The antibody Fv covered a helical, heavily charged surface of Nocardia Lsr2, where a row of glutamates was flanked by arginines and a lysine. Every structure and outcome here came from computational prediction, and no binding was measured.

Target: MAHRVLVTRVDDLDGESTADETVVFGLDGATYEIDLSAANAARLREQVEQWAERARKVRRTATSVRKPTTMTAVQSTAARQWARENGVTVSARGRVPGEVLRAYLDAGRSAAD

Starting Fv: VH: QVQLLESGAELARPGASVKLSCKASGYDITDFSMQWVRQRPGQGLEWIGAISPGNGYTRYSQKFKGKATLTADTSSSTASMQLSSLASEDSAVYYCARGSGSFDYWGQGTSVTVSS VL: DIQMTQSPSSLSASLGGKVTITCKANQDIYGYVAWYQHKPGKGPRLLIYYASRLQSGISSRFSGSGSGRDYSFSISNLEPEDAATYYCLQHDDYPRTFGGGTKLEIK

Modelled complex:
């Protein structure tokens, strides 16, 4: 019997809703990614907008904006394989825990193994 | 679910004022802006202004300053636009829309007819 | 103020076909473009925001792209219900501004 791994993204803010998108935002040079439902993503965008519209806009470049991370079946498989190779326990089914995914992505960025 | 229900059609005389309302349901209006847009017959969409009901902050298109006044009542989840000194050019369909950067949910529109 | 020049003002296309509509801003708007479908008697409907992000519940037949000042919106596999007027909106700055609209007819 073939195994299929299904990954369901959960909203990072409420811990319950299905996440519909990943939003990238930043403050003071730090950049963050957060998985949110459509409702919470809309709320976050408007909250940031309320500050941004009153602020002095500085020169922006498209290259400084980090793109949202979208988990795929391929990414989920790679993250689980990385976890096994690095001694990290993950279930064979269900969502890859966010901390495991972030550790996998961070290992790729740092090139440290 | 998010719904915006606008008030009914208005007939007005030149020089009069009308107040249009937009009742929001399915979300907390203090979390979003409320945007107002009009469409005159045969014309495109025009942005009028916006209000942030959570703090009362308003912004208006220069064209509509003095014409439109935006208010919100958080206890009834209702945003309102008053149009003053009506003229035939003010005959249009008026929309409210929820702002979340872009305008993600819209009302059905309120027709305003100014007749001489 | 940011001006949005939308082209074409009208077009006609066949069922199952593909159309592309453009909007050009008079300054960089960094991808803050939304695209709306508007049918008589109804409120506009958000299809695409931030240049290329599909609104929840909207068919993937709708797509958007672009950068800087130049943005495009496409509908593939045209269906009869796609007959409508389409508008771009810049949402980079206030005042918000719309393109002039494109009336799409399905023949």

HC and LC mark the binder's heavy and light chains, each numbered sequentially. At the start, HC F32 lay against target A42, R43 and E46. Salt bridges joined HC D31 to target R43, HC R59 to target E53, LC R53 to target E21, LC R96 to target E49, and LC D92 to target K57 and R60.

The first variant, HC S100T with LC Y30D, was predicted to improve binding. In CDR-H3, the serine had rested on target A42, whereas threonine hydrogen-bonded to target E46 through both backbone and side chain and lay along E49 and E53. LC D30 only grazed target R59 and R60, where the tyrosine had packed against R60. LC D92 gained a salt bridge to target R59, and LC R53 lost its bridge to target E21. The threonine seemed the likelier contributor, though neither replacement was isolated. Both were kept.

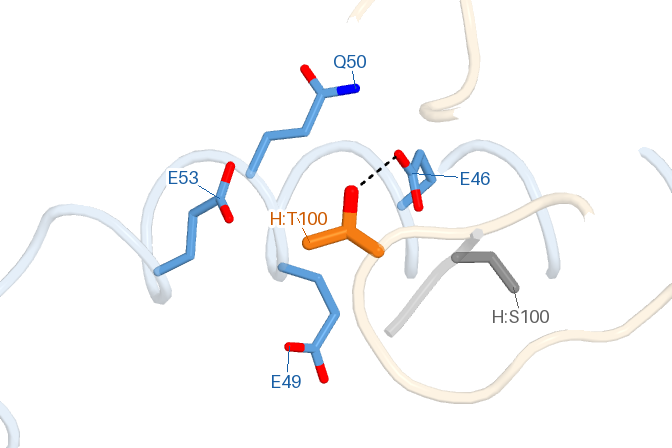
HC S100T beside target E46, E49, Q50 and E53, with the old side chain gray, the new one orange and target residues blue. Here and below, any dashes link polar atoms that lie close in one sampled model; only those that persist from model to model count as bonds in the text.

HC R98K with LC Y32W was computed to be strongly unfavorable. HC R98 had brushed target A42, and LC Y32 in CDR-L1 had leaned on target K57. The variant could not be placed reliably, so contacts could not show whether the larger ring or the lost arginine was responsible.

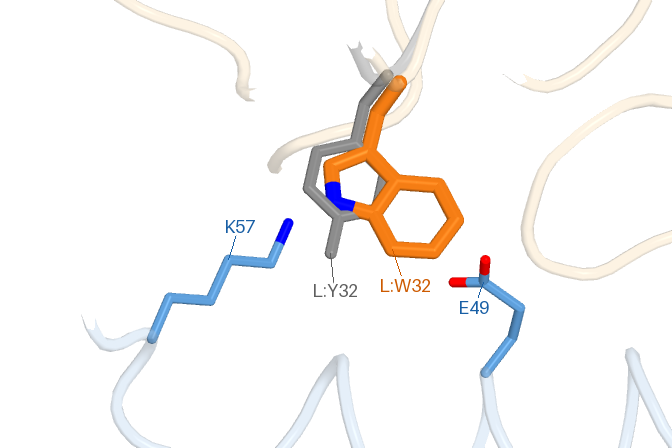
LC Y32W with target E49 and K57.

Combining HC F32Q, HC G101N and LC I29W was predicted to impair binding severely. The phenylalanine in CDR-H1 had covered target A42, R43 and E46, while the glycine sat near target E46 and E49 and the isoleucine near target R59. No dependable complex emerged. Lost aromatic packing or crowded loops were plausible causes.

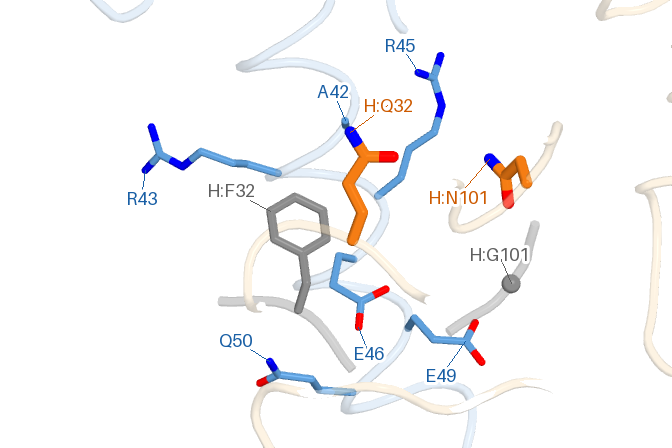
HC F32Q and HC G101N near target A42, R43, E46 and E49.

With LC V33L and LC Y94L, predicted binding was improved. LC position 33 had no lasting target contact before or after. In CDR-L3, leucine gave up the tyrosine's hydrogen bond to target E53 but still packed against it, and in the shifted complex LC R96 formed a salt bridge with that glutamate. A charged partner may have suited it better than a hydroxyl. Both replacements entered the running best.

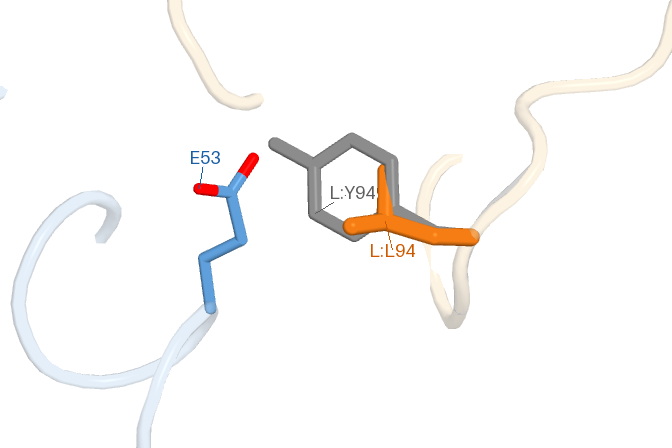
LC Y94L next to target E53.

LC Y32D plus LC S52D left predicted binding essentially unchanged. The tyrosine by now only skimmed target E49, and the aspartate replacing it formed salt bridges with target K57 and R66. LC position 52 stayed out of contact. HC G101 gained a backbone hydrogen bond to target E49, but LC D92 lost one to target K57, so gains and losses may have canceled. The pair was not retained.

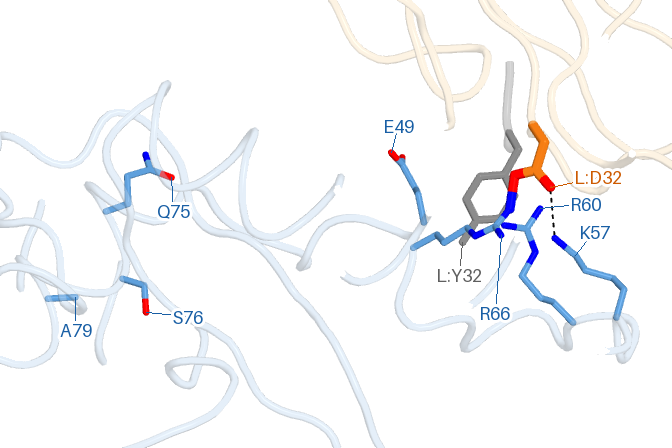
LC Y32D among target E49, K57, R60 and R66.

LC Y50D with LC H91R was computed to be roughly neutral. Arginine turned the histidine's faint contact with target E49 into a salt bridge, but lay near the positive target K57. Aspartate traded the tyrosine's hydrogen bond to target E49 for a close pairing of negative charges. LC D30 gained a bridge to target R60, while LC D92 lost its bonds to target K57. These effects apparently balanced, and the running best stood.

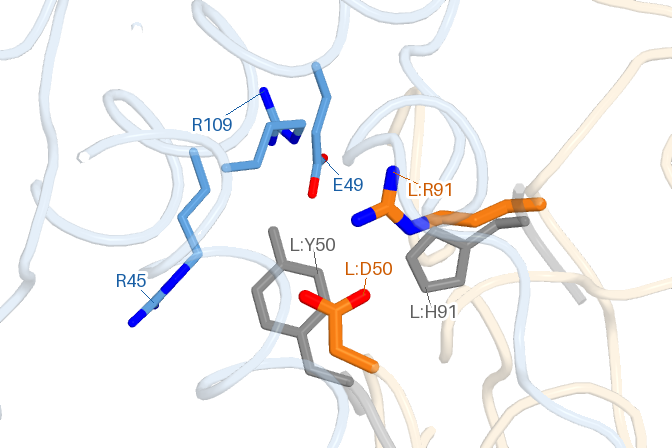
LC H91R and LC Y50D with target R45, E49 and R109.

After LC S52Q and LC R53Q in CDR-L2, predicted binding was about the same. Removing the arginine took a positive charge away from target R45, but neither glutamine found a steady partner. That repulsion was probably minor, and neither replacement was kept.

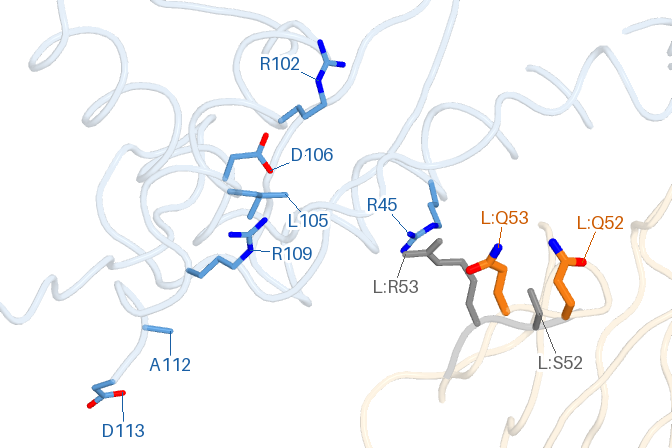
LC R53Q and LC S52Q with target residues including R45, D106 and R109.

HC T100N with LC Y49Q was predicted to diminish binding sharply. It removed both the threonine bonded to target E46 and a framework tyrosine resting on target R45, and no trustworthy arrangement resulted. Amides can hydrogen-bond, but perhaps could not reproduce the packing of a branched side chain and a ring.

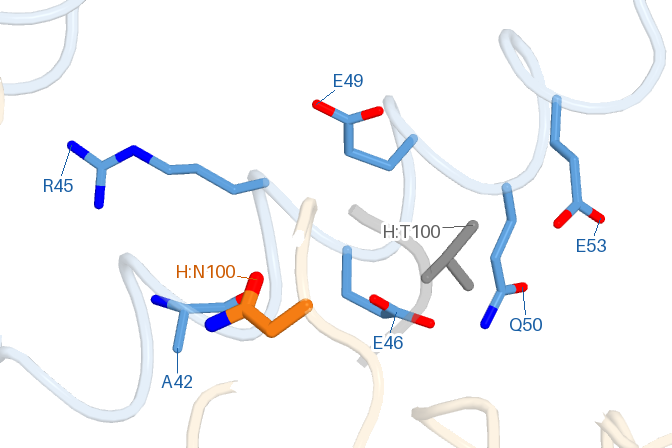
HC T100N alongside target E46, E49, Q50 and E53.

For HC G99Y with LC D30L, predicted binding was greatly reduced. The glycine had made only glancing contact with target E46, as had the aspartate with target R59, and the variant's placement was too uncertain to read. A tyrosine may have been too bulky for that part of CDR-H3.

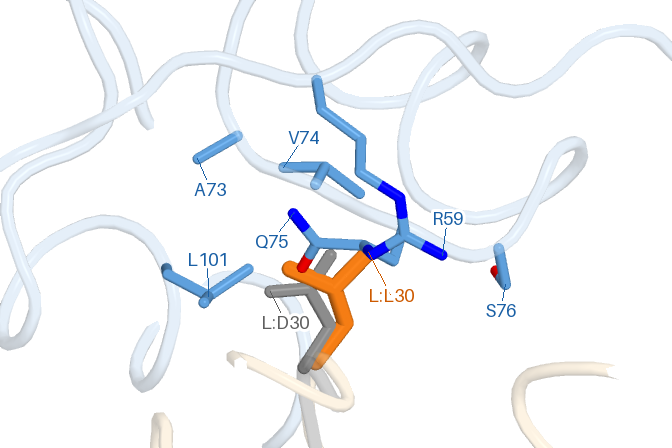
LC D30L with target R59, V74 and Q75.

HC T100I, LC D30N and LC Y50G together were computed to be highly unfavorable. Isoleucine preserved the packing and the backbone bond to target E46, but had no hydroxyl for the side-chain bond. Glycine erased the tyrosine's hydrogen bond to target E49, and LC N30 remained marginal at target R59. New hydrogen bonds from HC S33, HC G101 and LC Y49 did not compensate, suggesting that one or both of the removed hydroxyl-bearing side chains mattered.

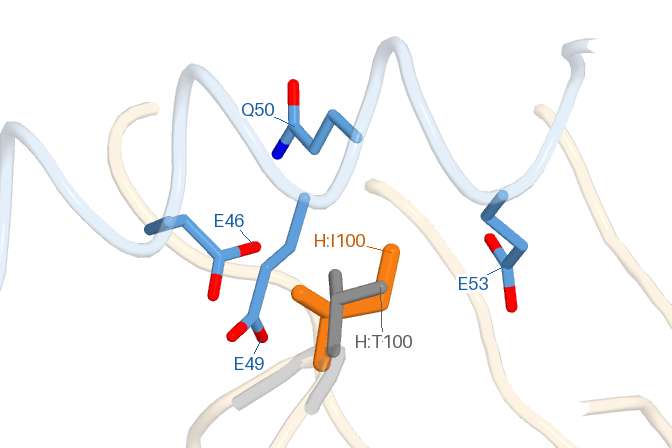
HC T100I with target E46, E49, Q50 and E53.

Predicted binding was effectively unchanged by LC D30E and LC A51H. The longer acid reached target R59 and formed a salt bridge, while LC position 51 stayed off the target. HC G101 gained its backbone bond to target E49 as LC Y50 lost its bond there. The extra bridge brought no evident net benefit, and the variant was set aside.

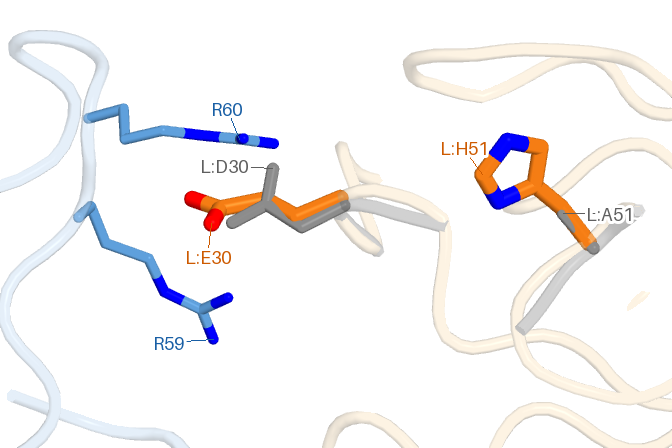
LC D30E and LC A51H with target R59 and R60.

HC G99S, HC T100P and HC D104N, all in CDR-H3, were predicted to impair binding. Serine added a hydrogen bond to target E46, but proline, which has neither a hydroxyl nor a backbone NH, lost the threonine's bonds and settled against target A42, R45 and E46. HC position 104 lost its slight touch on target A42. Despite new polar contacts elsewhere, LC Y49 came off target R45 and LC Y50 lost its bond to target E49. The rearrangement probably cost more than it returned.

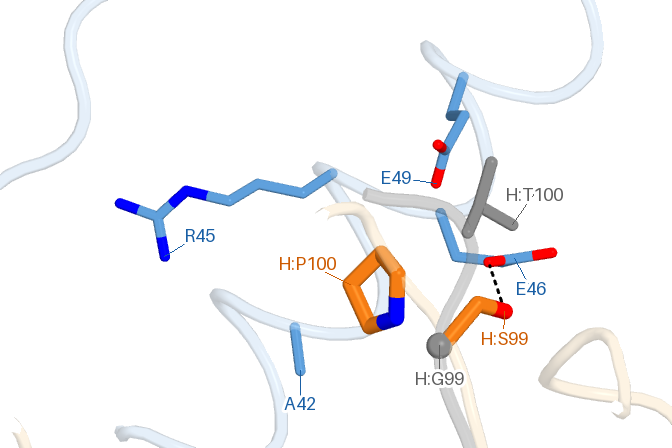
HC T100P and HC G99S beside target A42, R45, E46 and E49.

HC F32H, HC R98V and LC S52D were predicted to diminish binding drastically, and gave no credible complex. LC S52D had already appeared in a neutral variant, which pointed toward the HC replacements. Histidine may have been a poor substitute for phenylalanine against target A42, R43 and E46, or HC R98 may have supported the loop despite scarcely reaching the target.

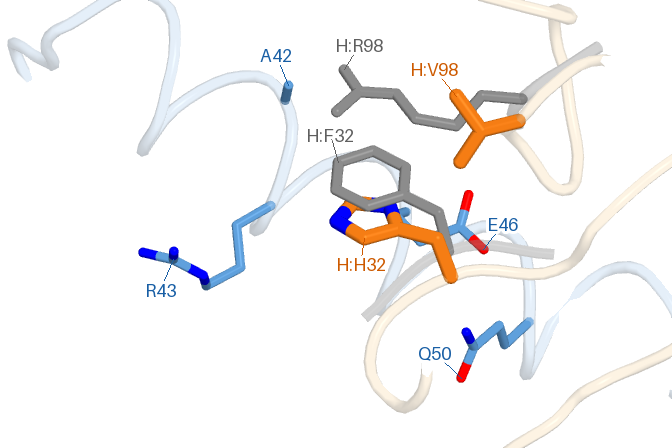
HC F32H and HC R98V near target A42, R43, E46 and Q50.

HC S52N, HC N55E and LC Y32D were predicted to boost binding. In CDR-H2, glutamate converted a fleeting contact with target R54 into a salt bridge, and HC N52 just reached target Q50. LC D32 paired with target K57, and HC G101 gained the backbone bond to target E49. Since LC Y32D had earlier been part of a neutral pair, the R54 bridge was a plausible source of the gain, although LC D92 also lost no bond this time. All three joined the running best.

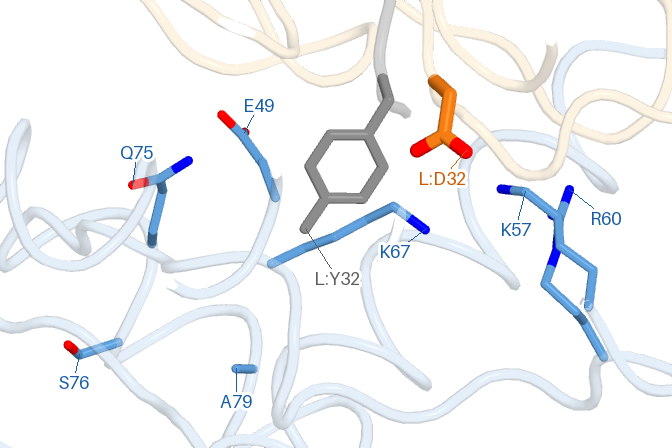
LC Y32D with target E49, K57, R60 and K67.

HC E55Q with HC T100A was computed to be very unfavorable. The uncharged glutamine lost the bridge to target R54 and merely brushed Q50. Alanine lost the threonine's bonds to target E46 and its packing along E49, Q50 and E53, touching A42 instead. HC S33 gained a hydrogen bond to target E46, but HC G101 lost its bond to target E49. Either replacement could have driven the decline.

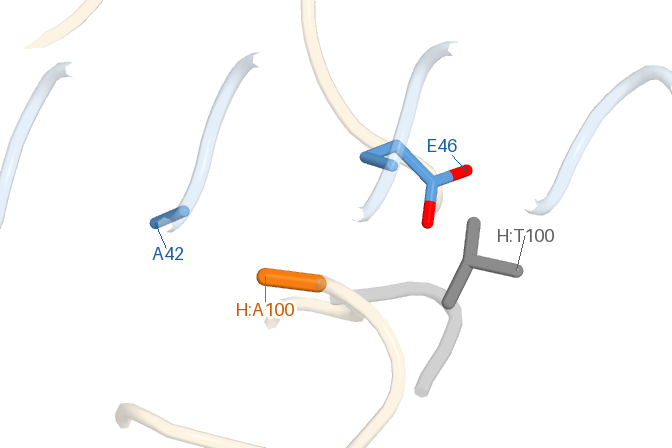
HC T100A next to target A42 and E46.

The overall best design carried HC S52N, N55E and S100T with LC Y30D, Y32D, V33L and Y94L. Its predicted binding was greatly improved over the start, with moderate confidence in the modelled interface.

Final Fv: VH: QVQLLESGAELARPGASVKLSCKASGYDITDFSMQWVRQRPGQGLEWIGAINPGEGYTRYSQKFKGKATLTADTSSSTASMQLSSLASEDSAVYYCARGTGSFDYWGQGTSVTVSS VL: DIQMTQSPSSLSASLGGKVTITCKANQDIDGDLAWYQHKPGKGPRLLIYYASRLQSGISSRFSGSGSGRDYSFSISNLEPEDAATYYCLQHDDLPRTFGGGTKLEIK

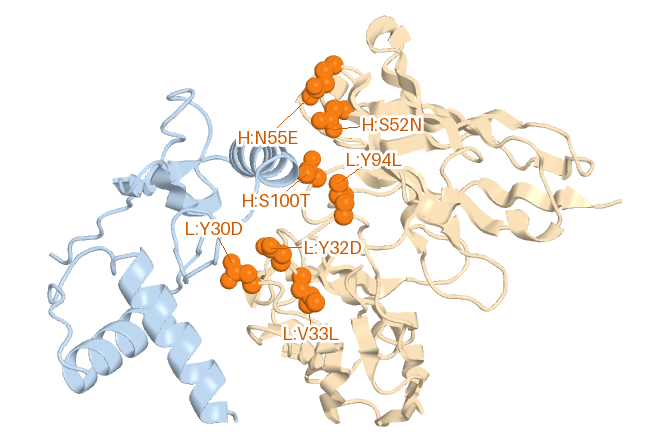
The whole final complex, with the target pale blue, the binder pale orange and side chains that differ from the start as orange spheres.

The predictions favored threonine at HC 100, bonding to target E46 and packing along E49, Q50 and E53, with glycines on either side. They also favored aromatic rings at HC 32, LC 49 and LC 50 against the target helix, and leucine at LC 94 beside target E53. Around these sat complementary charges: acids at HC 31, HC 55 and LC 32/92 for target R43, R54 and K57 respectively, and arginines at HC 59 and LC 96 for target E53.

The changes to avoid were replacing HC T100, F32 or R98 and enlarging HC G99 or G101. Every such variant reduced predicted binding, though always alongside other replacements. Extra salt bridges brought no predicted gain in the variants where they came with nearby like charges or lost hydrogen bonds to target E49 or K57.